Side-chain changes in a minibinder against a ParB/Sulfiredoxin domain protein

The target is a bacterial ParB/Sulfiredoxin domain-containing protein.

Target sequence: MISNSSIRITWIKPEIEEEQWEFSRHPAKQEYYQRHAIDWPEIVSASNQGELIPYPRSGELGTIKVSLSYHNYEDYSRYLAKAKRGYRLSYAKMENDLQRNGELTLKAPIILALADDGLLFSGYRRLCLAWNYGMVPYIWLVTLNAADRRKTTAVNAECEKEIPWESSSM

Starting binder sequence: SKEAILAEVRSMSEDDAFDFYDALRRYLRRLRRGGASKAELEAAFDLSEGTYSILEAMYRRRKAASGDEDEDDEDDQ

All structures and effects described here come from a prediction model rather than experiment, and real binding may differ.

Trial 1. Arg33Trp + Ala36Thr + Glu71Gln reduces predicted binding, so the starting design remains the incumbent. Of these binder residues, only Glu71, in the acidic tail, has a steady contact beforehand, against target Lys84. Losing its charge may matter, but the variant cannot be placed reliably and no single change can be blamed.

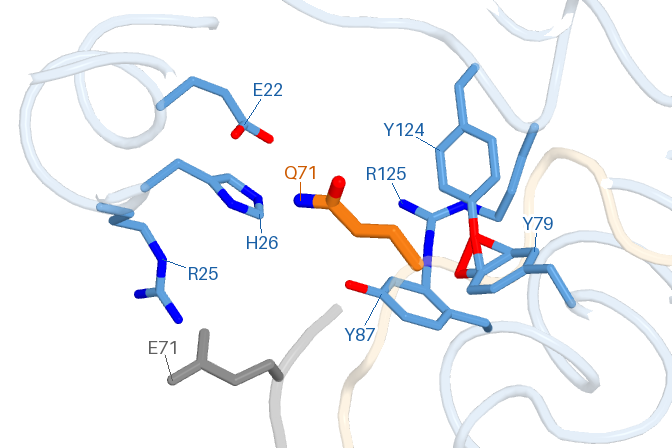
Glu71Gln is overlaid on the earlier pose near target Arg25, His26 and Tyr87, with the old side chain gray, the new one orange and target residues blue. In every panel, a dashed line is a polar contact in that particular model; the text goes by what most predictions agree on, which may be fewer bonds.

Trial 2. With Phe18Arg, the design is predicted to bind more weakly. Phe18, on the binder's second helix, lies against target Arg85, Arg88 and Leu89, whereas the variant finds no convincing position. A positive charge is probably a poor substitute for a ring between two arginines and a leucine.

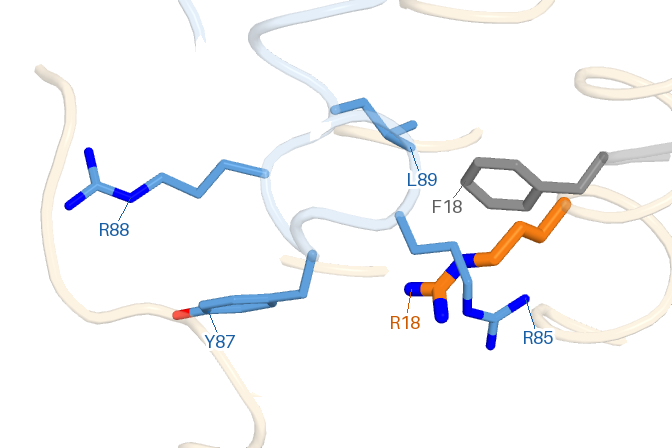
Phe18Arg is shown with target Arg85, Tyr87, Arg88 and Leu89.

Trial 3. Arg29Val leaves predicted binding essentially unchanged and is not kept. This second-helix position trades a salt bridge to target Glu95 for packing against target Tyr133. Elsewhere, binder Leu28 reaches target Gln99, while binder Leu55 leaves target Leu89. The gains and losses may simply cancel.

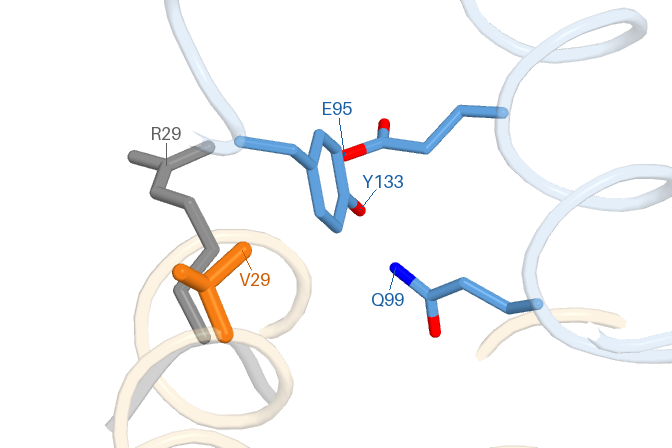
Arg29Val appears with target Glu95, Gln99 and Tyr133, the old binder overlaid on the new pose.

Trial 4. Arg25Met greatly improves predicted binding and gives a new incumbent. Arg25, on the binder's second helix, touches target Ala92 and pairs with Glu95; methionine instead rests against Glu95 and Gln99. Binder Leu28 and Arg32 also gain contacts with Gln99, and binder Asp19 forms a salt bridge to target Arg88. A flexible, nonpolar side chain seems to suit the carbon portions of Glu95 and Gln99 well enough to outweigh the lost ion pair.

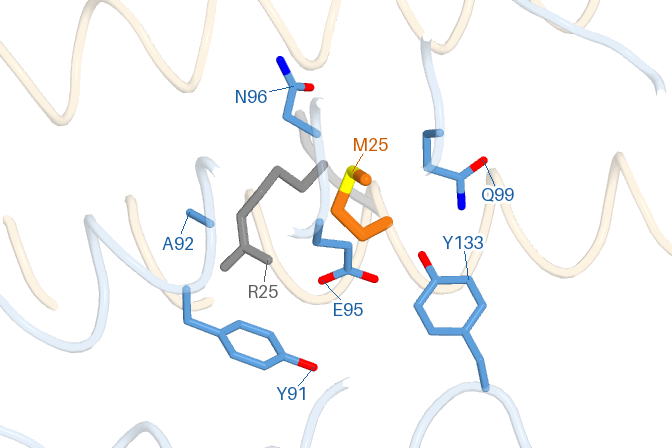
Arg25Met is shown among target Ala92, Glu95, Asn96 and Gln99.

Trial 5. Predicted binding is weaker with Phe18Lys + Arg26Leu + Glu74Lys. The binder shifts, and its Lys18 retains target Arg85 but loses Arg88 and Leu89. Its Glu14 and Asp19 also lose their salt bridges. Binder position 26 has no steady contact either way, while Lys74 exchanges a backbone hydrogen bond with target His26 for packing against Trp21 and Tyr87. As in trial 2, a positive charge at position 18 is a likely liability.

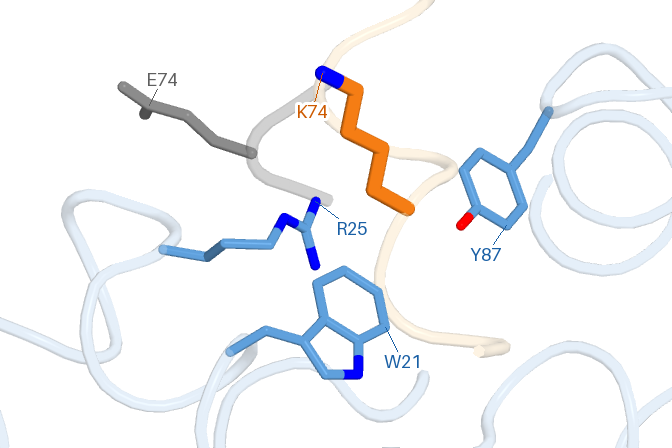
Glu74Lys appears with target Trp21, Arg25 and Tyr87, the old binder overlaid on the new pose.

Trial 6. Met25Phe + Asp73Glu + Glu74Ala reduces predicted binding. Binder Phe25 keeps the contact with target Glu95 but not Gln99, perhaps because a rigid ring adapts less readily than methionine. In the binder's tail, position 73 stays peripheral and position 74 loses its backbone hydrogen bond with target His26, so the cost may be shared.

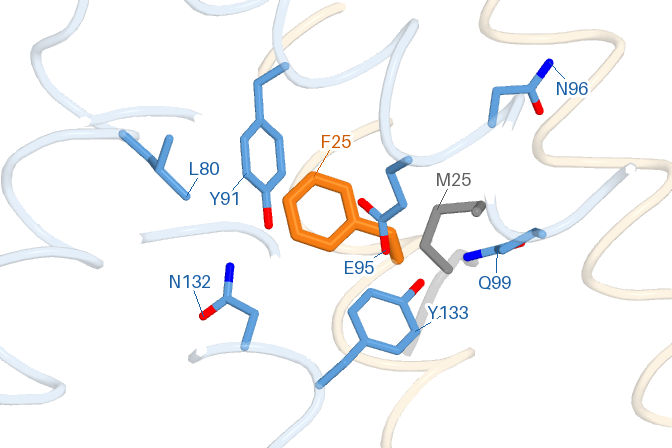
Met25Phe is shown with target Tyr91, Glu95, Gln99 and Tyr133.

Trial 7. The Leu55Met variant is predicted to bind more tightly and becomes the incumbent. On the binder's third helix, leucine only grazes target Leu89, and methionine grazes both Leu89 and Ala92. The longer chain may fit this nonpolar patch better, though such faint contacts explain little.

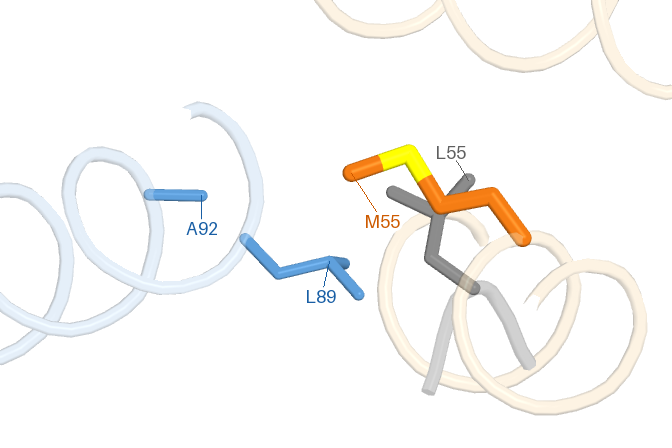
Leu55Met is shown beside target Leu89 and Ala92.

Trial 8. With Glu49Asp, predicted binding is reduced. This third-helix residue keeps its salt bridge to target Arg100 and adds a hydrogen bond to target Asn96, while binder Arg29 loses contact with target Asn132. The contacts do not clearly account for the result, but they show that an extra hydrogen bond is no guarantee of improvement.

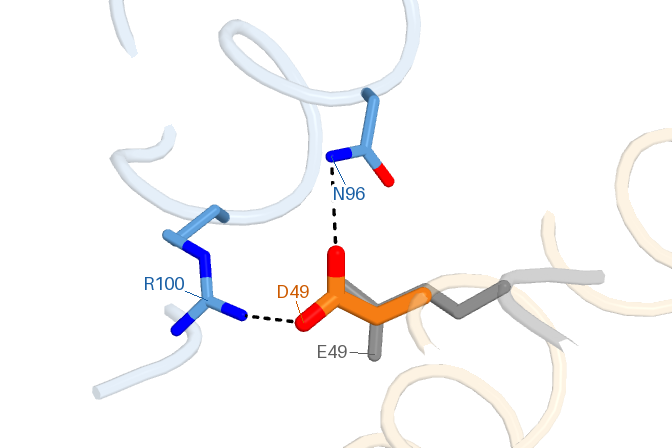
Glu49Asp is shown with target Asn96 and Arg100.

Trial 9. Asp15Ile + Asp22Asn + Tyr52Phe makes predicted binding much weaker. The binder's second helix gives up two salt bridges, from Asp15 to target Arg85 and from Asp22 to target Arg88. Ile15 finds no steady partner, and Asn22 turns to target Tyr76. Binder Phe52 still covers target Leu89 and Ala92 and adds Lys93, which makes the missing acids the likelier cause.

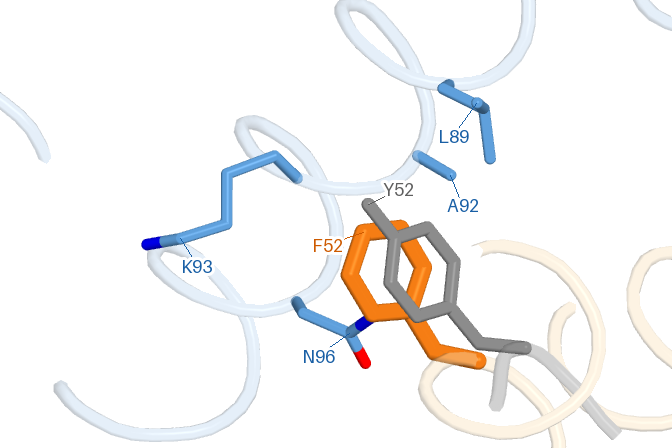
Tyr52Phe is shown with target Leu89, Ala92, Lys93 and Asn96.

Trial 10. Tyr52Gln gives a design predicted to bind more weakly. Glutamine abandons the ring's contacts with target Leu89 and Ala92, instead touching Lys93 and hydrogen bonding to Asn96. The binder shifts, its Glu56 pairs with target Lys93, and its Leu28, Arg29 and Tyr59 lose packing contacts. The new polar interactions apparently cannot replace aromatic cover of the nonpolar patch.

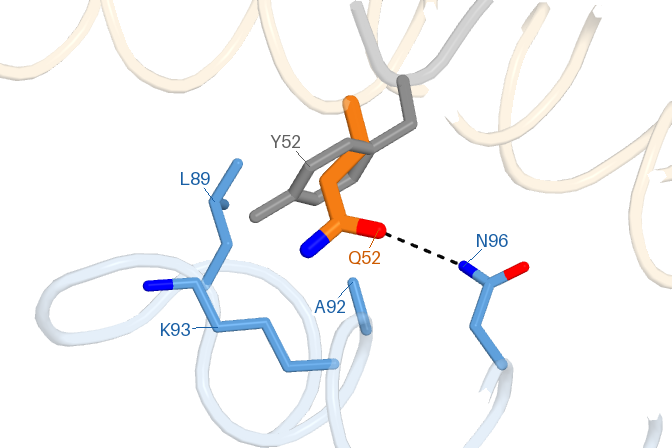
Tyr52Gln is shown with target Leu89, Ala92, Lys93 and Asn96.

Trial 11. Arg32Tyr greatly reduces predicted binding. Near the end of the binder's second helix, Arg32 lies against target Ile7 and hydrogen bonds to target Gln99 and the backbone of Ser3. Tyrosine keeps Ile7 and bonds to the backbone of target Asn4, but loses Gln99. Arginine's reach and multiple hydrogen-bond donors may be what lets it link the target's N-terminal segment to the Gln99 helix.

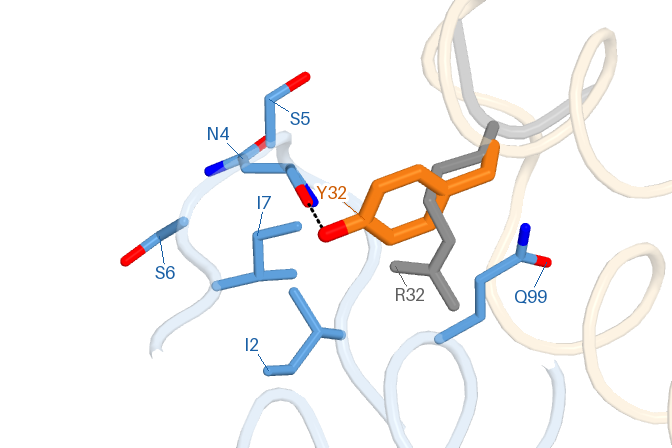
Arg32Tyr appears with target Asn4, Ile7 and Gln99, the old binder overlaid on the new pose.

Trial 12. For Glu42Leu, predicted binding is much weaker. In the incumbent, Glu42 on the third helix rests against target Met1 and Ile2, and the variant has no dependable placement. Those nonpolar neighbours do not explain the loss. Charge may be the reason, since Glu42 pairs with target Arg100 in the starting design.

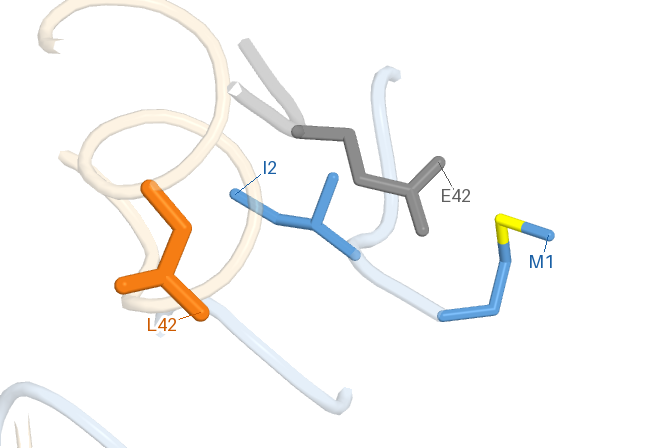
Glu42Leu is overlaid on the earlier pose beside target Met1 and Ile2.

Trial 13. Tyr21Phe + Gly34Ser + Ser48Leu improves predicted binding, and all three changes enter the incumbent. Binder Phe21 stays against target Ala92 but lacks the tyrosine's hydrogen bond to Asn96, which therefore seems dispensable. Before and after, binder position 34 has no steady contact and position 48 only brushes Asn96. Binder Met25 gains target Gln99, and binder Tyr59 gains packing and a hydrogen bond with target Arg88. A better overall fit is plausible, but credit cannot go to any one change.

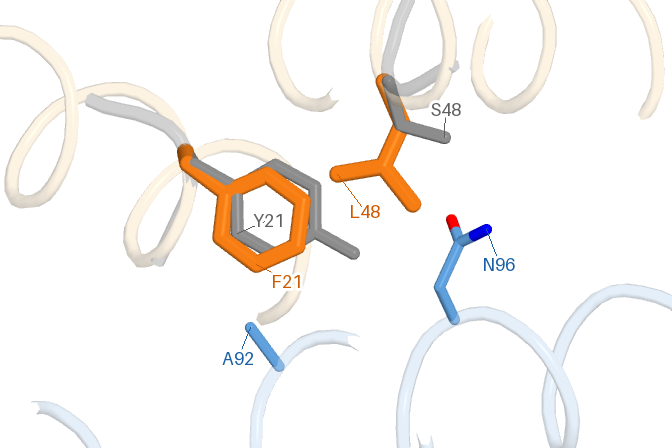
Tyr21Phe + Ser48Leu appears with target Ala92 and Asn96, the old binder overlaid on the new pose.

Trial 14. With Arg29Trp + Arg32Phe + Glu74His, the design is predicted to bind far more weakly. In the incumbent, Arg29 engages target Asn132 and Tyr133, Arg32 hydrogen bonds to both the backbone and side chain of target Gln99, and Glu74 has no steady partner. The variant's placement is too uncertain to assign contacts. Phenylalanine cannot donate those hydrogen bonds, so position 32 is a likely contributor, consistent with trial 11.

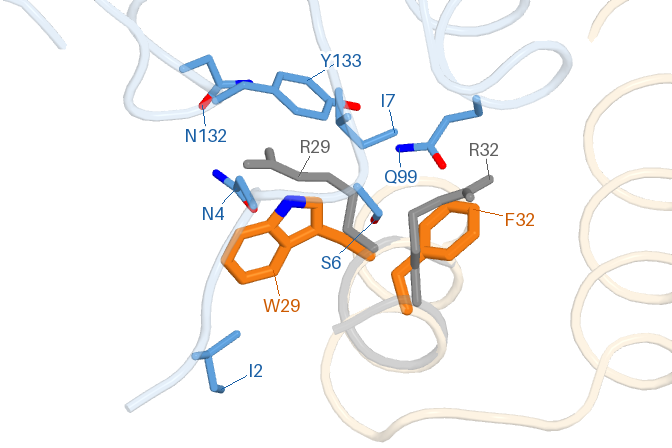
Arg29Trp + Arg32Phe is overlaid on the earlier pose near target Ile7, Gln99, Asn132 and Tyr133.

Trial 15. Asp15Trp + Glu49Gln + Glu74Asp weakens predicted binding. Two salt bridges give way to neutral contacts: binder Trp15 leans on target Arg85, and binder Gln49 hydrogen bonds to target Asn96 and Arg100. The binder shifts, and its Asp74 gains contact with target His26. The two arginines probably prefer negatively charged partners.

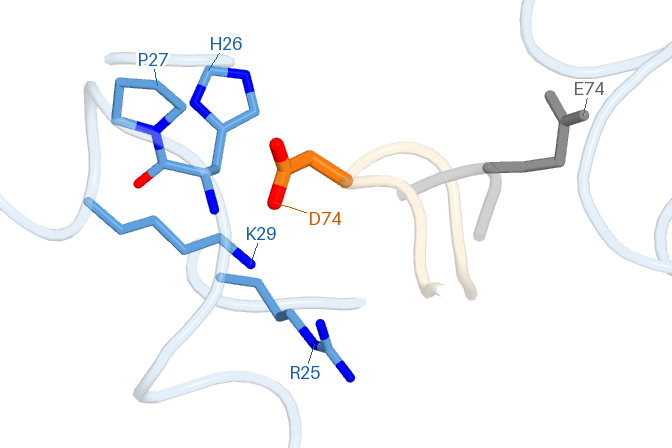
Glu74Asp appears with target Arg25, His26, Pro27 and Lys29, the old binder overlaid on the new pose.

Trial 16. Under Met25Tyr + Phe45Leu + Glu49Lys, predicted binding is sharply reduced. The incumbent's Met25 and Phe45 together cover target Glu95, Asn96, Gln99 and Arg100, and its Glu49 pairs with Arg100. No reliable arrangement emerges for the variant. Repulsion between lysine and Arg100 is a plausible cause, and a ring at binder position 25 may add to it.

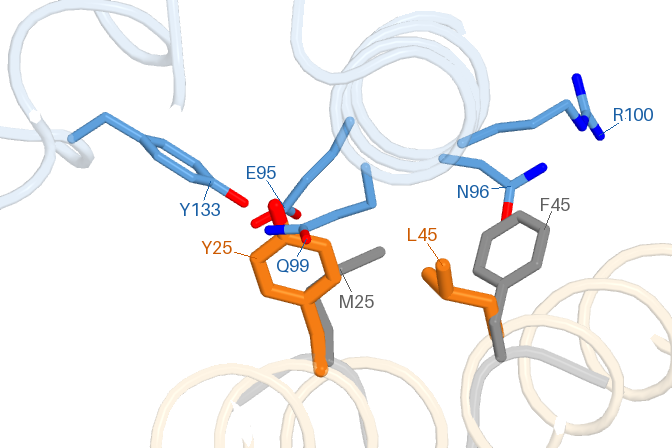
Met25Tyr + Phe45Leu is overlaid on the earlier pose with target Glu95, Asn96, Gln99 and Arg100.

Trial 17. Asp19Gly + Arg32Glu + Asp76Pro yields much weaker predicted binding. Beforehand, binder Asp19 pairs with target Arg85, binder Arg32 holds target Ile7 and Gln99, and the tail's Asp76 has no steady contact. The variant cannot be positioned with confidence. Glycine removes an acid and may loosen the second helix, while glutamate cannot replace arginine as a hydrogen-bond donor.

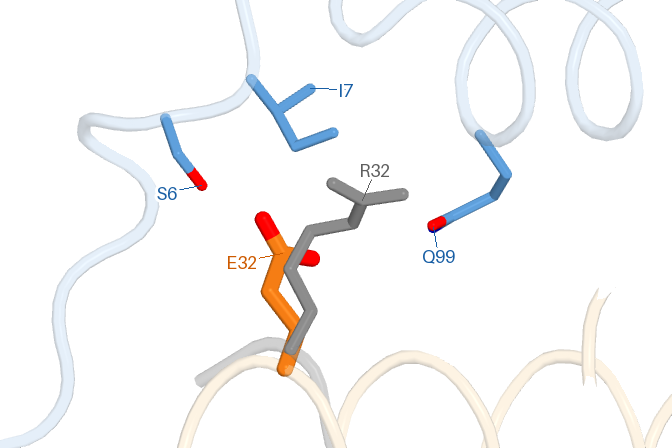
Arg32Glu is overlaid on the earlier pose beside target Ser6, Ile7 and Gln99.

Trial 18. Phe45Leu + Leu48Ser + Glu49Asp strengthens predicted binding and becomes the incumbent. On the binder's third helix, Leu45 keeps target Gln99 and Arg100 but releases Asn96. The restored Ser48 and the new Asp49 both hydrogen bond to Asn96, and Asp49 retains the Arg100 salt bridge. As the binder shifts, its Phe18 gains target Leu89, its Phe21 gains Asn96, and its Glu42 pairs with Arg100. Glu49Asp alone is unfavorable in trial 8, so its effect may depend on its neighbours, or the other changes may outweigh it.

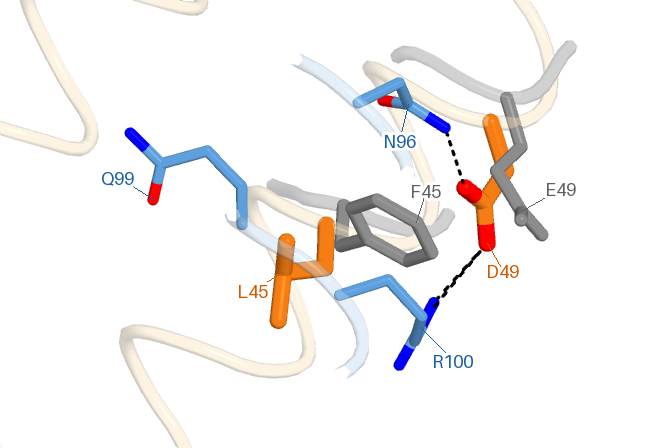
Phe45Leu + Glu49Asp is shown with target Asn96, Gln99 and Arg100.

This incumbent is the best design overall and is predicted to bind far more tightly than the start. It carries Tyr21Phe + Arg25Met + Gly34Ser + Phe45Leu + Glu49Asp + Leu55Met, and its interface is modelled with confidence.

Final binder sequence: SKEAILAEVRSMSEDDAFDFFDALMRYLRRLRRSGASKAELEAALDLSDGTYSIMEAMYRRRKAASGDEDEDDEDDQ

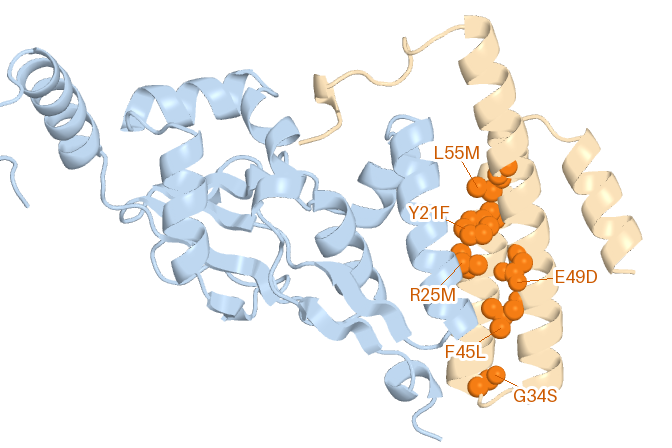
The whole final complex is shown with the target pale blue, the binder pale orange and side chains that differ from the start as orange spheres.

Against this target, the predictions favor a nonpolar centre flanked by acids. Binder positions 18, 21 and 52 supply aromatic rings over target Leu89 and Ala92, with methionine favored nearby at 55. Methionine at binder position 25, against target Glu95, gives the clearest single gain. On one flank, binder acids at 14, 15, 19 and 22 meet target Arg85 and Arg88. On the other, acids at 42, 46 and 49 surround target Arg100, while binder Arg32 holds target Ile7 and Gln99. Binder Leu45, Ser48 and Asp49 are favored as a set.

The predictions argue against a positive charge at binder position 18, glutamine at 52, leucine at 42 and replacing Arg32. With less certainty, because the changes come in groups, they also disfavor rings at 25 and neutralizing or reversing the acids that face the target's arginines.